Minibinder mutants against glutathione transferase

The target is glutathione transferase, or possibly one domain of it: MLTLHHLGHSQSERIVWLCEELGLDYELKRYQRRSDNRLAPPEYKALHPMGTAPVLTDGDLVLGESGAICEYLIQTHGNGRLAVKPGEPSFPDYLYWFHFANGTLQPLVLQVRYLERVDPSDKNAPLQAAKDRFNLVFSTLEKRLGEAPYLAGNELTAADIMTVFTLTTMRLFKPYDLSPWPNILAYLQRIGARPAYRRAMQKADPDLTPVLGAVPK

The starting design is an 89-residue minibinder: GLTAEELRTPAGFAQELEDMRQVLARNYRWLRRGALDADADELDDILRGYLEQMLPVFTPEQAAEYRAEFDRTMARLRAEYDEWARRNA

None of these binders has been made or assayed, so every structure and binding effect is a prediction.

Mutant A4P changes Ala4 in the binder's first helix, which only grazes the target's Asp177 and Ser179. Predicted binding is about the same, and the starting design remains the best so far. Proline makes the same faint contacts, which suggests that this position contributes little to the interface.

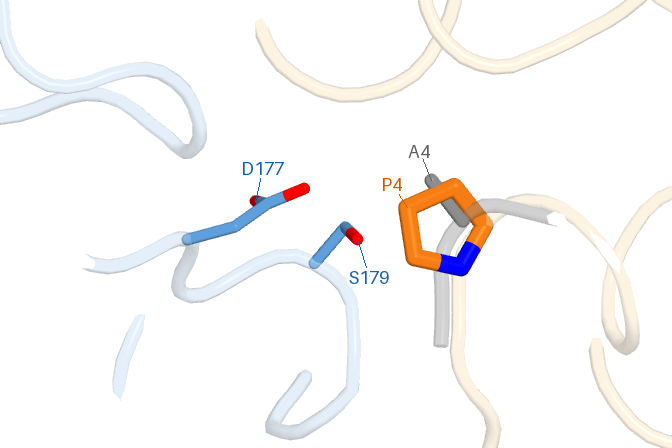
A4P beside the target's Asp177 and Ser179, with the old side chain in gray, the new one in orange and target residues in blue. Dashes in these pictures mark polar contacts in a single prediction; the text goes by what most predictions agree on, which may be fewer bonds.

L2F/P10D replaces Leu2, a binder loop residue that brushes the target's Ser179 and Pro180, and Pro10, which has no lasting target contact from its place in the second helix. The pair is expected neither to help nor to hurt, and is not kept. Phe2 stays as loosely engaged as leucine and Asp10 finds no regular partner, so the ring and the charge appear to add little.

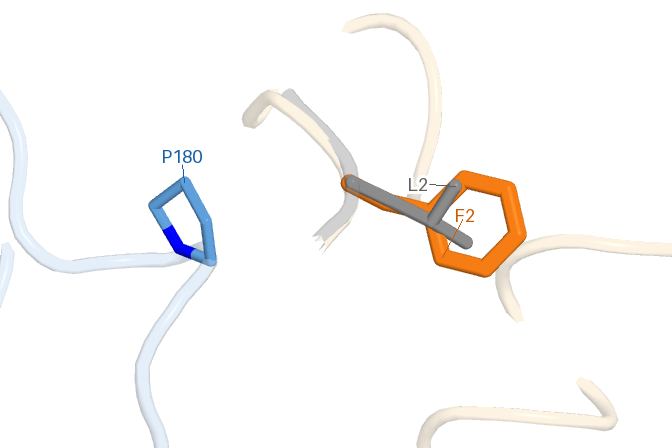
L2F next to the target's Pro180.

W30M alters the binder's second helix, where Trp30 lies against the target's Gly146, Glu147, Ala148, Pro149 and Arg190. This mutation is predicted to diminish binding greatly, and tryptophan stays. Met30 reaches only Ala148 and Pro149, and the binder's Arg26 loses its hydrogen bond to the Gly146 backbone. A thin, flexible chain probably cannot cover the surface that the broad indole ring spans, or hold neighboring residues in place as well.

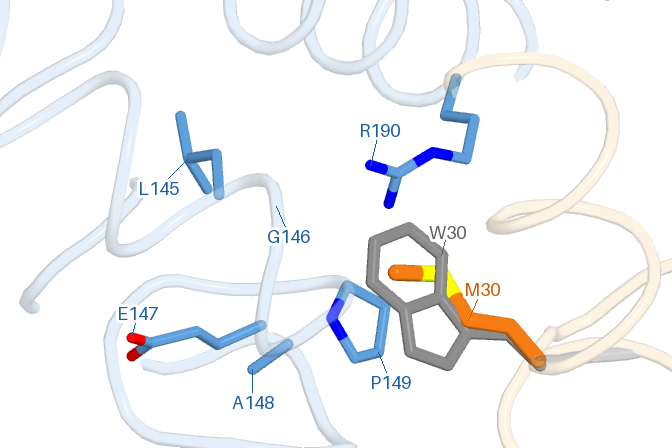
W30M with the target's Leu145 to Pro149 stretch and Arg190.

In L7R/Q53M, the binder residues replaced are Leu7 in the first helix, resting on the target's Ser179, and Gln53 in the third, resting on the target's Gly213. The predicted stability of the complex hardly moves, and neither mutation is carried forward. Arg7 hydrogen bonds to Ser179, while Met53 still lies on Gly213. Each keeps its partner despite a change in polarity, so both sites seem permissive.

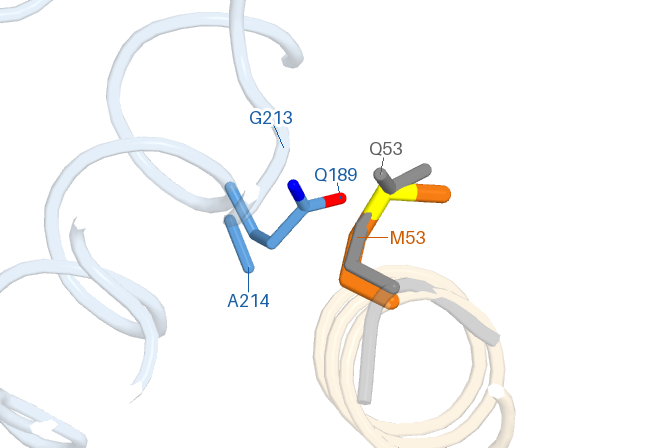
Q53M near the target's Gln189, Gly213 and Ala214.

R26E reverses a charge in the binder's second helix. Arg26 sits against the target's Gly146 and hydrogen bonds to its backbone and to the target's Asn183. Binding is predicted to be essentially unchanged, so arginine stays. Glu26 still touches Gly146 but forms neither hydrogen bond. Those bonds may be worth little on balance, as often happens when water can satisfy the same groups.

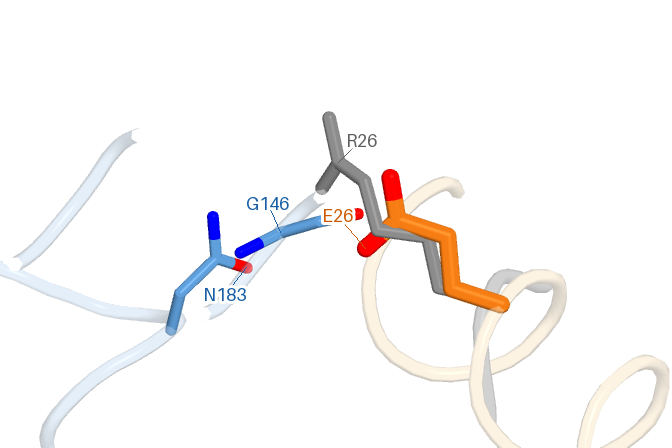
R26E alongside Gly146 and Asn183 of the target.

L36Y puts an aromatic ring in the loop between the binder's second and third helices, where Leu36 leans on the target's Pro149. It is predicted to destabilize the complex severely and is dropped. Tyr36 settles on the target's Arg190 instead, and the binder's Trp30 loses its contact with that arginine. The ring may fit this corner less well than leucine and disturb the surrounding packing.

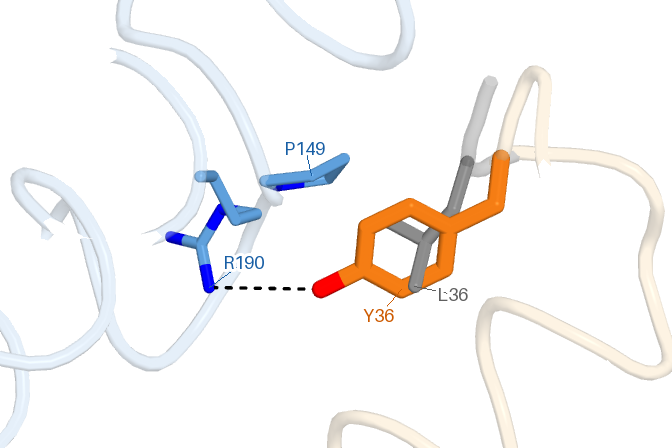
L36Y with the target's Pro149 and Arg190.

L7T/I46M changes the binder's Leu7, on the target's Ser179, together with Ile46 in the third helix, which nestles against the target's Gln189, Arg190 and Ala193. The combination is expected to hurt badly and is not kept. The mutant cannot be placed reliably on the target, so its new contacts are unknown. Losing the compact, branched isoleucine is a plausible cause, since position 7 accepts arginine in L7R/Q53M, but the two mutations are not separated here.

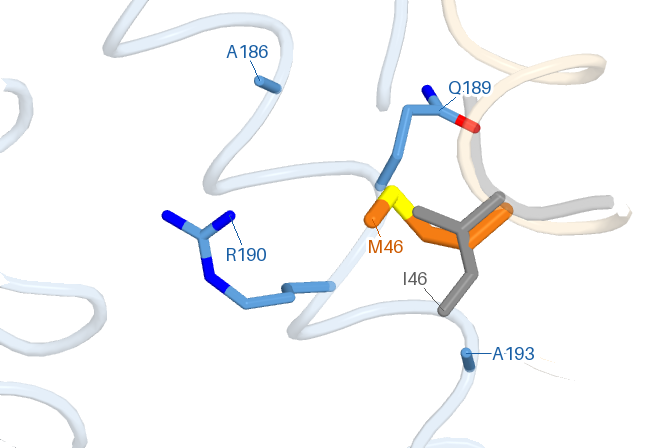
I46M among the target's Ala186, Gln189, Arg190 and Ala193.

L36M swaps the binder's Leu36, the loop residue on the target's Pro149, for an unbranched side chain of similar size. Predicted binding diminishes sharply, and leucine is retained. Like tyrosine, Met36 moves onto the target's Arg190, which the binder's Trp30 no longer touches. A new salt bridge from the binder's Asp37 to the target's Arg194 does not compensate. Hydrophobicity alone seems insufficient here, and leucine's shape may be what matters.

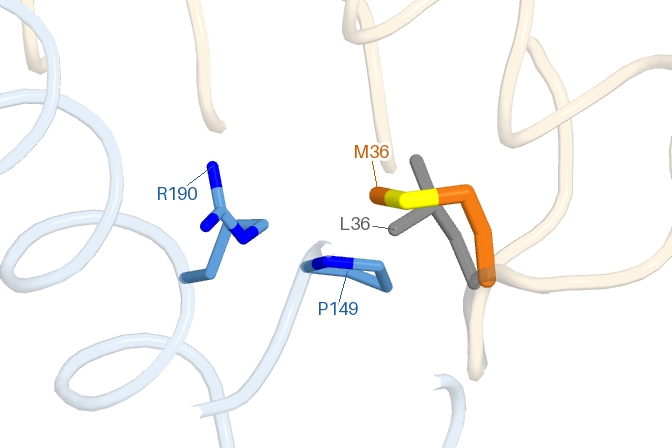
L36M beside Pro149 and Arg190 of the target.

G49W/Y50V alters neighbors in the binder's third helix. Gly49 scarcely reaches the target's Gln189, while Tyr50 lies across the target's Pro182, Leu185 and Ala186. A large destabilization of the complex is predicted, and both mutations are discarded. No dependable bound arrangement emerges. Valine may leave a nonpolar patch uncovered, tryptophan may find no room where glycine sits, or both effects may apply.

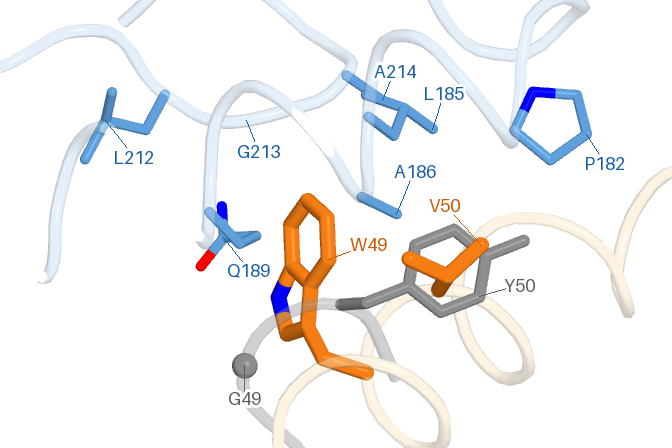
G49W and Y50V with target residues including Pro182, Leu185, Ala186 and Gln189.

N27Q lengthens Asn27 in the binder's second helix, which hydrogen bonds to the target's Arg190. The expected effect is neutral, and the starting design is still the best so far. Gln27 keeps the bond, presumably because it offers the same amide group. The binder's Asp37 gains the salt bridge to the target's Arg194 and its Trp30 leaves Arg190. Both shifts also occur in L36M, so they cannot by themselves explain that mutant's result.

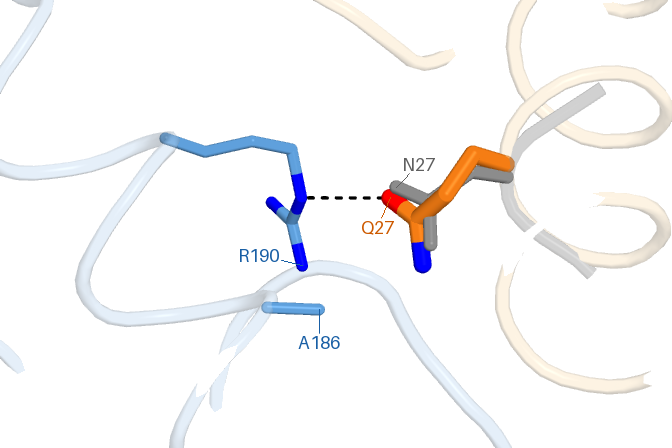
N27Q near the target's Ala186 and Arg190.

E16S removes a negative charge from the binder's second helix, where Glu16 just brushes the target's Pro182. It is predicted to boost binding greatly, and this mutant becomes the best design so far and the base for further mutations. Ser16 has no persistent target contact, while the binder's distant Asp37 forms its salt bridge with the target's Arg194. The contacts do not explain the gain, since that bridge also appears in mutants that do not improve. One possibility is that glutamate pays to shed water near the interface without gaining a partner.

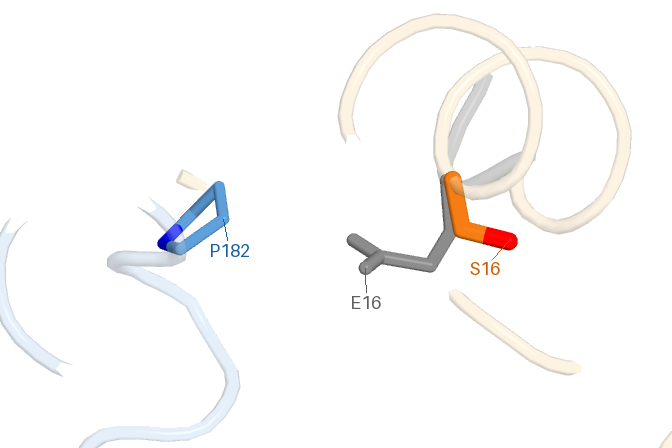
E16S next to Pro182 of the target.

L7Y/L36R replaces two binder leucines, Leu7 on the target's Ser179 and Leu36 on the target's Pro149. Relative to the E16S design, it is expected to hurt, and it is set aside. Tyr7 hydrogen bonds to the Ser179 backbone, and the binder's Gln53 to the backbone of the target's Ala214. Arg36, however, holds no steady contact, and the binder's Asp37 loses its salt bridge. A positive charge may be unwelcome near the target's Arg190 and Arg194, although neither mutation is assessed alone.

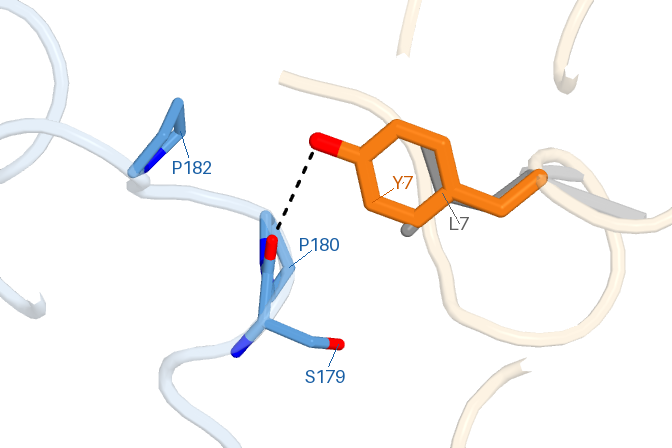
L7Y with the target's Ser179, Pro180 and Pro182.

L2I/L7K changes the binder's Leu2, in light contact with the target's Ser179 and Pro180, and its Leu7, which rests on Ser179. Predicted binding holds level, so the pair is not adopted. Ile2 only skims Pro180, Lys7 skims Ser179 and Pro180, and the binder's Gln53 again bonds to the target's Ala214 backbone. Close packing at position 7 appears dispensable.

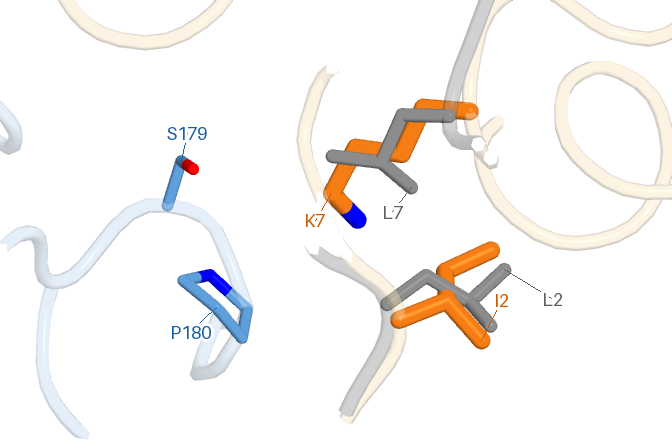
L2I and L7K beside the target's Ser179 and Pro180.

L7F/Q53E mutates the binder's Leu7, on the target's Ser179, and Gln53, which in the best design so far lies against the target's Leu185 and Gly213. The complex is predicted to be about as stable as before, and the E16S design stands. Phe7 covers the target's Pro180 as well as Ser179, Glu53 keeps its packing and bonds to the target's Ala214 backbone, and the binder's Met54 reaches Ser179. Extra contacts in this region evidently need not improve the prediction.

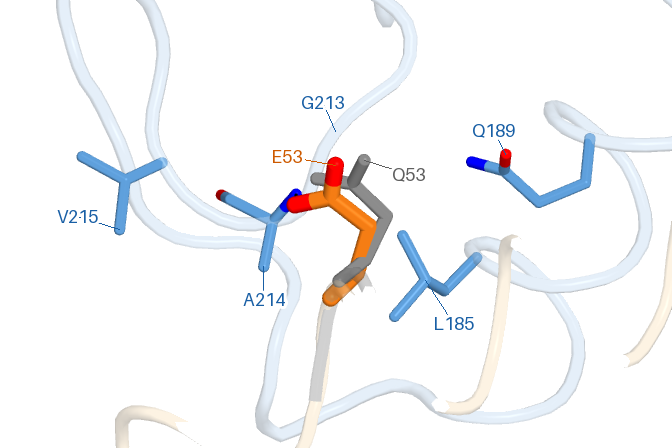
Q53E among the target's Leu185, Gln189, Gly213, Ala214 and Val215.

A35L/I46Y enlarges the binder's loop residue Ala35, which touches the target's Asn154, and its Ile46, seated on the target's Gln189, Arg190 and Ala193. Together they are predicted to diminish binding, and neither is kept. Both new side chains retain the old partners, so the contacts offer no explanation. The added bulk may fit less comfortably at either site.

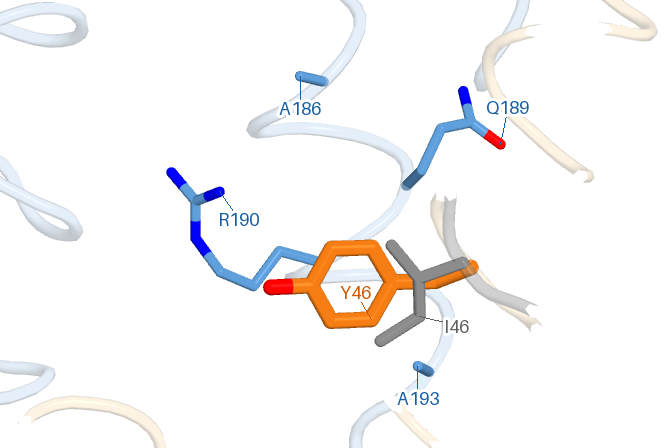
I46Y with Ala186, Gln189, Arg190 and Ala193 of the target.

R29K exchanges one positive residue for another in the binder's second helix, where Arg29 makes glancing contact with the target's Gly146. No appreciable change in binding is expected, and arginine stays. Lys29 has no regular contact with the target, suggesting that the original one matters little.

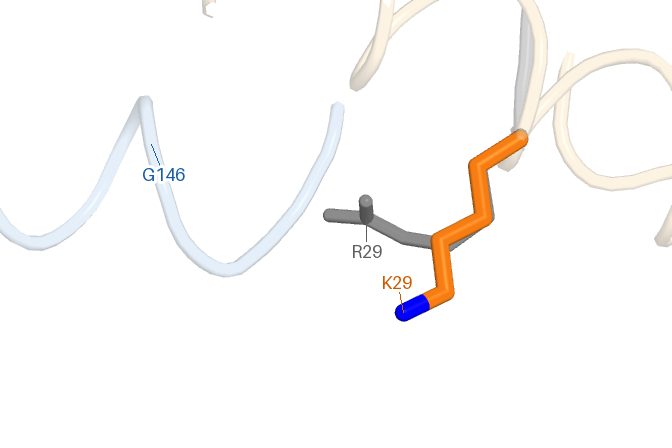
R29K near the target's Gly146.

L2R/R26N replaces the binder's Leu2, which grazes the target's Ser179 and Pro180, and its Arg26, which lies on the target's Gly146 and bonds to that backbone and to the target's Asn183. The pair is predicted to stabilize the complex, and both mutations are carried forward. Arg2 lies along the target's Pro180 and Trp181 and hydrogen bonds to the Pro180 backbone, while Asn26 keeps only the Gly146 bond. Elsewhere, the binder's Leu36 shifts from the target's Pro149 to Arg190 without displacing the binder's Trp30. The binder's Gln53 and Met54 also gain their respective contacts with the target's Ala214 and Ser179. Arginine's reach and hydrogen bond donors may engage this target loop as leucine, phenylalanine and isoleucine cannot, but the credit belongs to the pair.

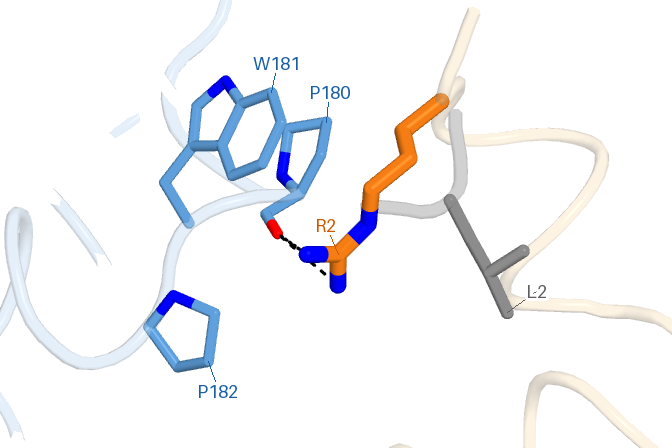
L2R alongside the target's Pro180, Trp181 and Pro182.

The best design overall is L2R/E16S/R26N, which has a confidently modelled interface and is predicted to bind far better than the start: GRTAEELRTPAGFAQSLEDMRQVLANNYRWLRRGALDADADELDDILRGYLEQMLPVFTPEQAAEYRAEFDRTMARLRAEYDEWARRNA

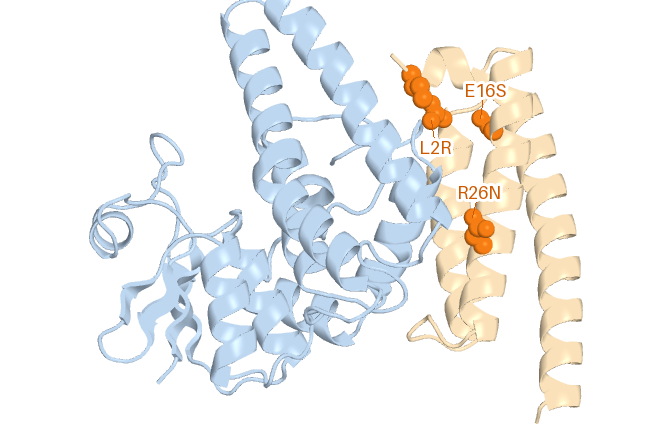
The whole final complex, with the target in pale blue, the binder in pale orange and the side chains of L2R, E16S and R26N as orange spheres.

Against this target, the predictions favor a core of well-fitted hydrophobic side chains. The binder's Trp30 supplies a broad ring for the target's Gly146, Ala148, Pro149 and Arg190, and its Leu36 fits nearby far better than tyrosine or methionine. The binder's Ile46, on the target's Gln189, Arg190 and Ala193, and its Tyr50, on the target's Pro182, Leu185 and Ala186, also look worth preserving, though that evidence comes only from double mutants.

Around this core, the predictions favor a small, neutral serine over glutamate at binder position 16, and Arg2 together with Asn26, both hydrogen bonded to the target's backbone. Binder positions 4, 7, 27, 29 and 53 accept some substitutions without predicted gain. The changes to avoid are trading Trp30 for a slimmer side chain, replacing Leu36 and, less certainly, reshaping the side chains at binder positions 35, 46, 49 and 50.